The target is the iron-sulfur cluster repair protein YtfE (RIC family) from Lachnospiraceae.

Target sequence: MITTEMINKLKAKIEKQEEAQKMTVEEIIDDIIKSHHEKERRAMDAILEKIKEYESKKKVVDDEKLMGIFGTFRRMSVELARHFEKEEYEVFPIMKAGENSQDLFMKISELEDEHGKTEGYIADITKDSEFFSYKEKDKKLMGIYEKMKALFVDISEHEGKEDGVLFPKFEV

Starting binder sequence: MDESEESIEERRRFARRVLKEFRRRSRKDYRAALSYIQIYISALFYVADSDNEAAFALLRVLLEIRRRYRERLRERR

A model of the two together, with the target as the first chain:
Amino acid sequence: MITTEMINKLKAKIEKQEEAQKMTVEEIIDDIIKSHHEKERRAMDAILEKIKEYESKKKVVDDEKLMGIFGTFRRMSVELARHFEKEEYEVFPIMKAGENSQDLFMKISELEDEHGKTEGYIADITKDSEFFSYKEKDKKLMGIYEKMKALFVDISEHEGKEDGVLFPKFEV
Amino acid sequence: MDESEESIEERRRFARRVLKEFRRRSRKDYRAALSYIQIYISALFYVADSDNEAAFALLRVLLEIRRRYRERLRERR
């Protein structure tokens, strides 16, 4: 149901993004690491652990769509963790140093491509779970889905800061 | 799920507003448009559930638009 509450949350998110436009490179990078990368790493680890617990009960073998959803999430998690490491150890230090090179532009393009791939995994999971709509009274699966939604919210905000605020600071 | 005429019209009006804003921004700058659409996608994930077909339908549309804009951005490089 689309409500006044949802519209108000959208307005608040837009204002937050506009505030980020005013941040320095160092400030936005520190915010991304602290507010998104750290939280998303913990969320992925927690979800993966809950998936392992769920699978130990053998119900997933009888549900090919659910097996596919969990497999896609595992693949996304590995690639996203590598993506964070590339940003934190390779690209963000160059950005903080104020370097403006062709090598940096190529690295930014690679990061943007990786954002698109992550978005593809999220879209596949959202579609295959029918928008997290499994109607069984399986509290453990519903808990996993709620955590995935919260993670996907954070990833979308995270990518918005990188694509719309951070990366444009280095493009001519 | 409440399917009153008022609820349906609210969902349509919201969807039209979102798409209008997205189109306006995308004419200006593809990266700005991507950043803007991420905000809407984030909000839709937050409030949508299995009984909110309008939010689900809009999210599906926005995910596809984002995918297409990622492809266009890649092609321009």

All structures and effects on binding described here came from computational prediction, not from laboratory measurement.

## Trial 1: position 66

The first edit put glutamine in place of Arg66, in the binder's third helix. The arginine lay against the target's Glu119 and formed a salt bridge with it.

Predicted affinity was higher, and this design became the current lead. Gln66 still rested on Glu119, now with a hydrogen bond. The binder's Arg70 already paired with that glutamate in the starting design, so a neutral partner may have suited the site better than another positive charge.

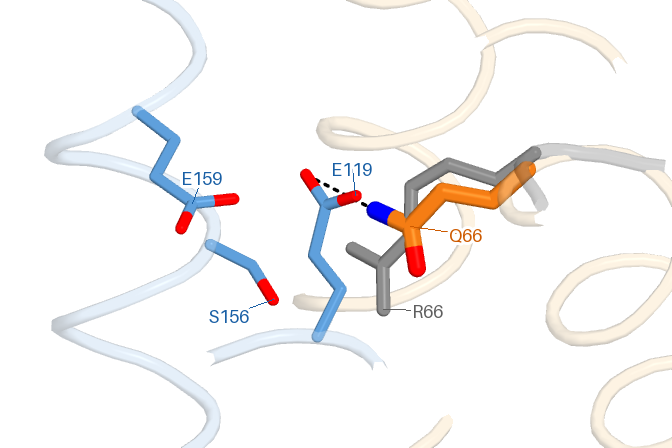
Glutamine in place of Arg66 beside target Glu119, Ser156 and Glu159, with the old side chain gray, the new one orange and target residues blue. Throughout, dashed lines are the polar contacts of just the one model drawn; only those that persist from model to model count as bonds in the text.

## Trial 2: position 7

Lysine was tried in place of Ser7, a residue in the binder's first helix with no consistent target contact.

The design performed about the same in silico, and the edit was dropped. The lysine also found no steady partner, which probably explains the indifference.

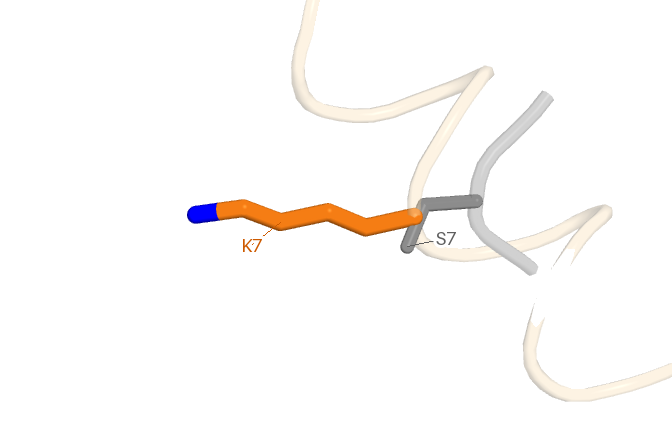
Lysine in place of Ser7, with the old binder overlaid on the new pose and no target residue near enough to draw.

## Trial 3: position 46

In the binder's second helix, arginine went in place of Tyr46, which leaned on the target's Lys9 and Val153.

Predicted affinity was essentially unchanged, so tyrosine stayed. Arg46 kept the Val153 contact and formed a salt bridge with target Glu157, but it also brought positive charge close to target Lys13. The attraction and repulsion may have cancelled.

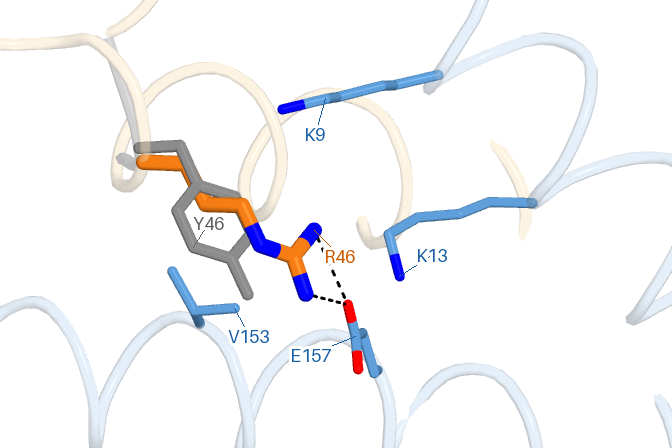
Arginine in place of Tyr46, with target Lys9, Lys13, Val153 and Glu157.

## Trial 4: position 46

Aspartate was then tried in place of Tyr46, the same ring that lay against target Lys9 and Val153.

This design outperformed the current lead by a wide margin in silico and replaced it. Asp46 formed salt bridges with target Lys9 and Lys13 while still touching Val153, and the binder's Ser42 gained a hydrogen bond to the backbone of Val153. The neighboring lysines likely favored a negative charge, which neither tyrosine nor arginine could offer.

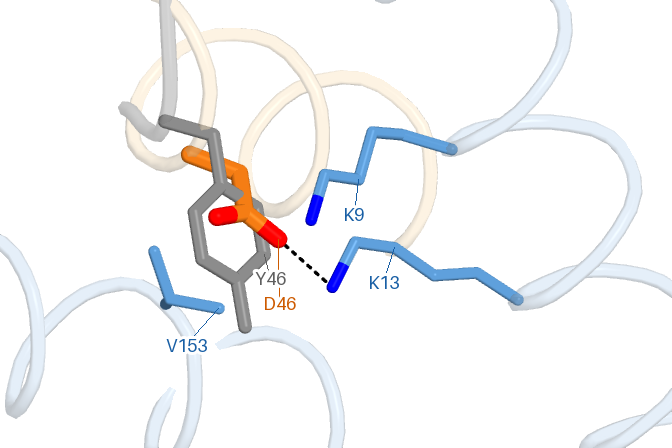
Aspartate in place of Tyr46, with target Lys9, Lys13 and Val153.

## Trial 5: position 43

This edit placed leucine in place of Ala43, whose methyl group sat on the binder's second helix against target Met6, Leu10 and Lys13.

The result was level with the current lead in silico, and alanine was kept. Leu43 reached Lys9 and retained Leu10 and Lys13 but lost Met6, while the binder's Ile39, Ser42 and Leu44 each gave up some contact. The extra bulk seemed to trade contacts without adding to the fit.

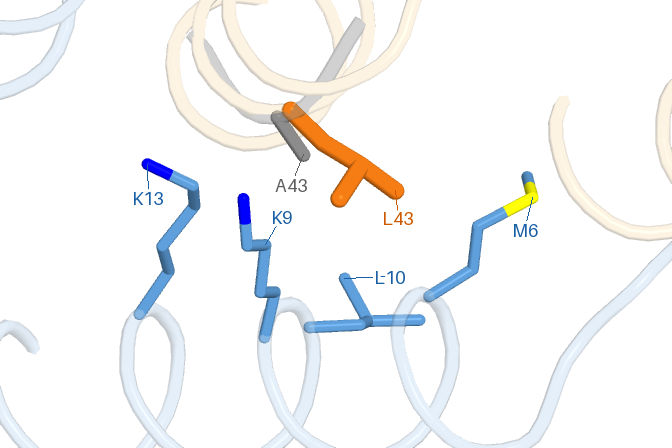
Leucine in place of Ala43, with target Met6, Lys9, Leu10 and Lys13.

## Trial 6: position 59

Tryptophan was introduced in place of Leu59, which only grazed the target's Thr126 from the binder's third helix.

Predicted affinity rose, making this the current lead. Trp59 lay across target Ala123, Thr126 and Lys127, and the binder's Phe45 gained contact with Thr126 and Phe131. The broad indole ring probably covered surface that leucine was too small to reach, including the nonpolar part of the lysine side chain.

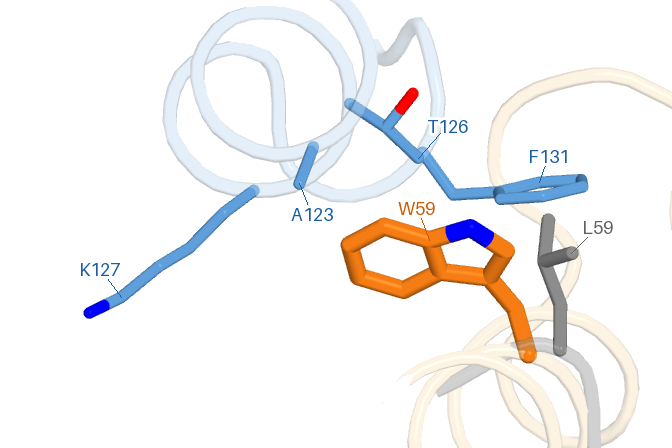
Tryptophan in place of Leu59, with target Ala123, Thr126, Lys127 and Phe131.

## Trial 7: position 51

In the loop between the binder's second and third helices, proline went in place of Asp51. The aspartate made a backbone-to-backbone hydrogen bond with target Phe131, and both touched and hydrogen-bonded to target Ser133.

Predicted affinity held steady, and the edit was not kept. Pro51 still touched Ser133 but lost the hydrogen bonds. The binder's Ser50 gained a hydrogen bond to target Lys149 and its Asn52 met Phe131, which may have made up the loss.

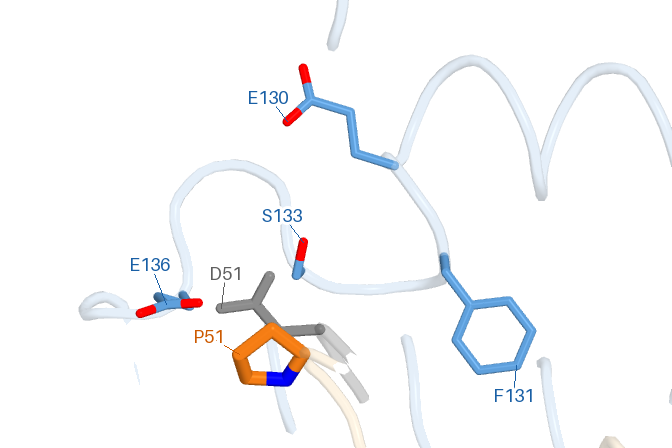
Proline in place of Asp51, with target Glu130, Phe131, Ser133 and Glu136.

## Trial 8: position 42

Methionine was tried in place of Ser42, in the binder's second helix. The serine nestled against target Lys13, Ser156 and Glu157 and hydrogen-bonded to Lys13 and the backbone of Val153.

The design underperformed in silico and was set aside. Met42 touched Lys13, Val153 and Glu157 but made no hydrogen bonds, and the binder's Asp46 lost its salt bridge with target Lys9. A long nonpolar side chain apparently fitted poorly in this close, polar spot.

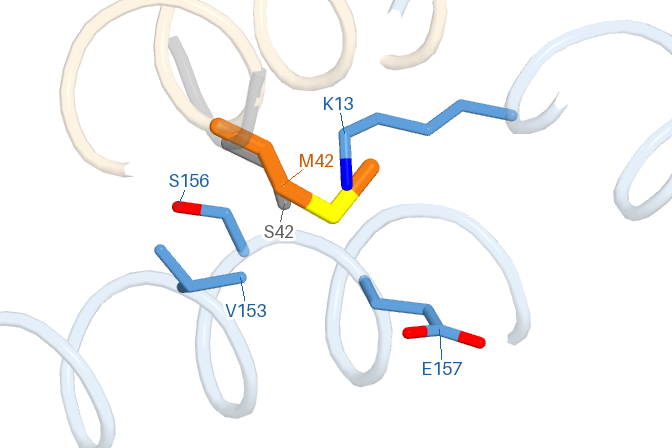
Methionine in place of Ser42, with target Lys13, Val153, Ser156 and Glu157.

## Trial 9: position 54

The next edit was glutamate in place of Ala54, which sat early in the binder's third helix and just brushed the target's Met1.

Predicted affinity was much lower, so alanine stayed. Glu54 had no stable target contact, while the binder's Ser42 lost its hold on target Val153, Ser156 and Glu157. That suggested a shift in the pose, but the contacts did not explain why this edit would cause one.

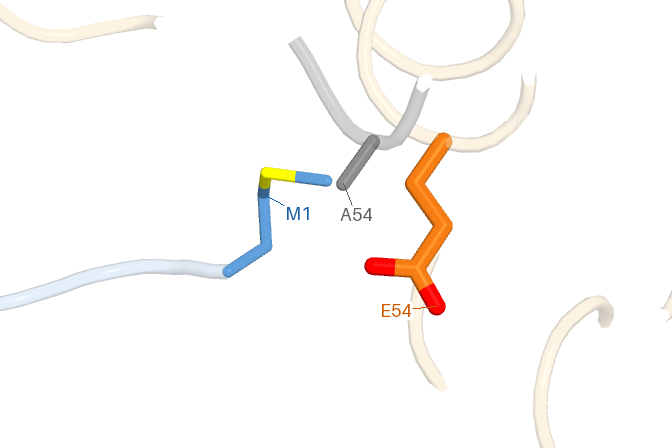
Glutamate in place of Ala54, with target Met1.

## Trial 10: position 43

Leucine in place of Ala43 was tested again, now in a binder carrying Trp59. Here the alanine touched target Met6, Lys9, Leu10 and Lys13.

The design heavily underperformed the current lead in silico and was discarded. Leu43 again lost Met6. The binder's Ser42 also parted from target Ser156 and Glu157, and its Gln38 lost a hydrogen bond to target Asp163. The pose with Trp59 may have left less room for bulk, though the contacts did not clearly account for the difference from trial 5.

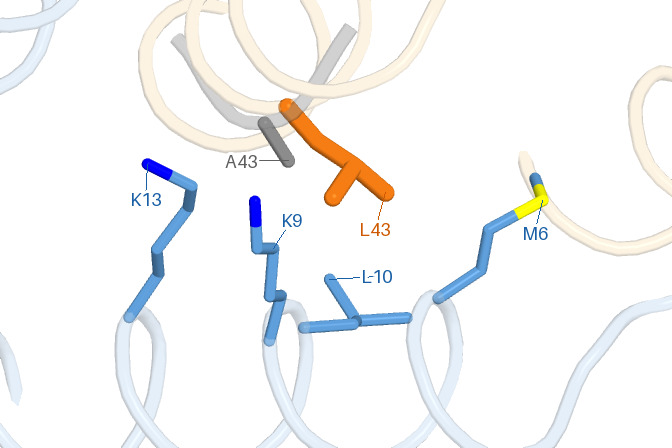
Leucine in place of Ala43 in the Trp59 binder, with target Met6, Lys9, Leu10 and Lys13.

## Trial 11: position 35

Alanine went in place of Ser35, a residue of the binder's second helix that hydrogen-bonded to target Gln17 and rested on Gly160.

No real change in predicted affinity followed, and serine was retained. Ala35 kept the Gly160 contact without the hydrogen bond, suggesting that the bond contributed little.

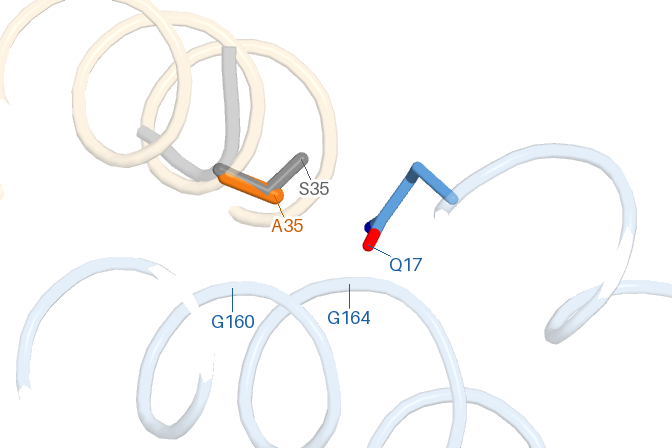
Alanine in place of Ser35, with target Gln17, Gly160 and Gly164.

## Trial 12: position 14

In the binder's first helix, tyrosine was tried in place of Phe14, which lay against the target's Ile7.

The design roughly matched the current lead in silico and was not adopted. Tyr14 made the same contact, and its added hydroxyl found no target partner, so the shared ring was probably what mattered.

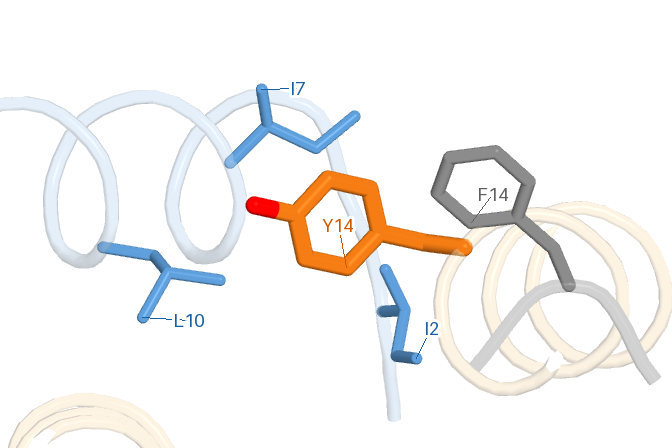
Tyrosine in place of Phe14, with target Ile2, Ile7 and Leu10.

## Trial 13: position 43

Glutamine was tried in place of Ala43, still seated against target Met6, Lys9, Leu10 and Lys13.

Predicted affinity fell sharply, and the current lead stood. Gln43 hydrogen-bonded to the backbone of Met6 and touched Leu10 and Lys13, but the binder's Ser42 lost its hydrogen bonds to target Lys13 and Val153. Since nonpolar leucine also fared badly alongside Trp59, size seemed a likelier cause than polarity.

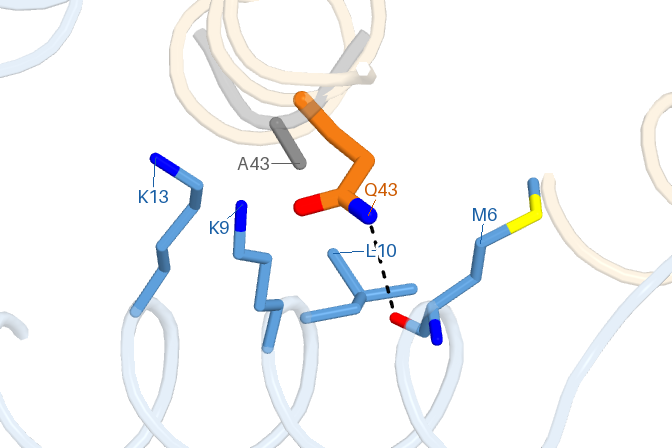
Glutamine in place of Ala43, with target Met6, Lys9, Leu10 and Lys13.

## Trial 14: position 73

Late in the binder's third helix, lysine went in place of Leu73, which rested against the target's Glu112.

This design underperformed in silico, so leucine stayed. Lys73 did form salt bridges with target Glu112 and Asp113 and hydrogen bonds to Ser109. However, the binder's Arg31, Arg74 and Arg77 already served this patch in the current lead, so more positive charge may have crowded it.

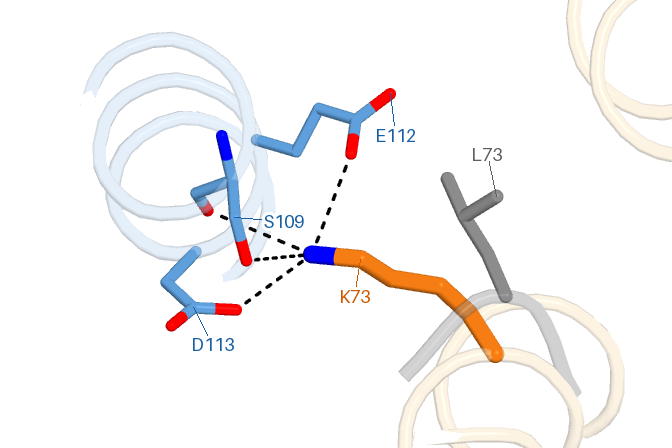
Lysine in place of Leu73, with target Ser109, Glu112 and Asp113.

## Trial 15: position 38

Lysine was tried in place of Gln38, in the binder's second helix. The glutamine hydrogen-bonded to target Glu119, Glu159 and Asp163 and lay against Glu159 and Gly160.

Predicted affinity was lower, and the edit was dropped. Lys38 formed salt bridges with Glu119 and Glu159 but lost Asp163 and Gly160, and the binder's Ser42 slipped off target Ser156 and Glu157. The neutral amide probably fitted this cluster better, particularly with the binder's Arg70 already supplying positive charge.

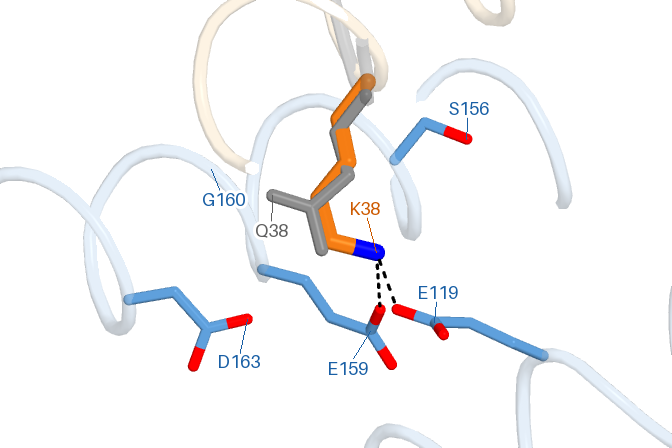
Lysine in place of Gln38, with target Glu119, Ser156, Glu159, Gly160 and Asp163.

## The final design

The best design came from trial 6 and carried glutamine in place of Arg66, aspartate in place of Tyr46 and tryptophan in place of Leu59. Its predicted affinity was much higher than that of the starting binder, and its interface was modelled with confidence.

Final binder sequence: MDESEESIEERRRFARRVLKEFRRRSRKDYRAALSYIQIYISALFDVADSDNEAAFALWRVLLEIQRRYRERLRERR

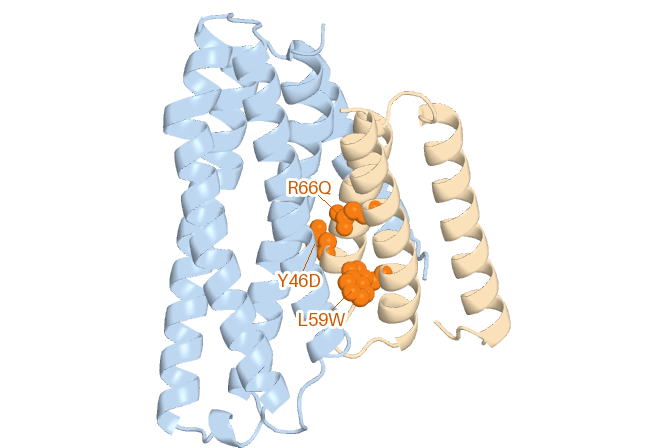
The final complex, with the target pale blue, the binder pale orange and side chains that differ from the start as orange spheres.

## What this target wants

The binder's second and third helices carried most of the modelled interface. The predictions favored a negative charge at binder position 46, facing target Lys9 and Lys13, and a large aromatic ring at 59, over Ala123, Thr126 and Lys127. They favored small residues where the second helix ran close to the target: a hydrogen-bonding serine at 42 and alanine at 43. Near target Glu119, they preferred neutral glutamines at binder positions 38 and 66.

The binder's Phe45, against a largely nonpolar patch that included target Ile122, Phe132 and Phe152, also made up part of the interface. So did the salt bridges from binder Arg31, Arg70, Arg74 and Arg77, though none of these residues was varied. Binder positions 7, 14, 35 and 51 tolerated the edits tried.

The predictions argued against bulk at binder positions 42 and 43, glutamate at 54, and lysine at 38 or 73. New salt bridges paid off beside the target's lysines, but not at acidic sites that binder arginines already served.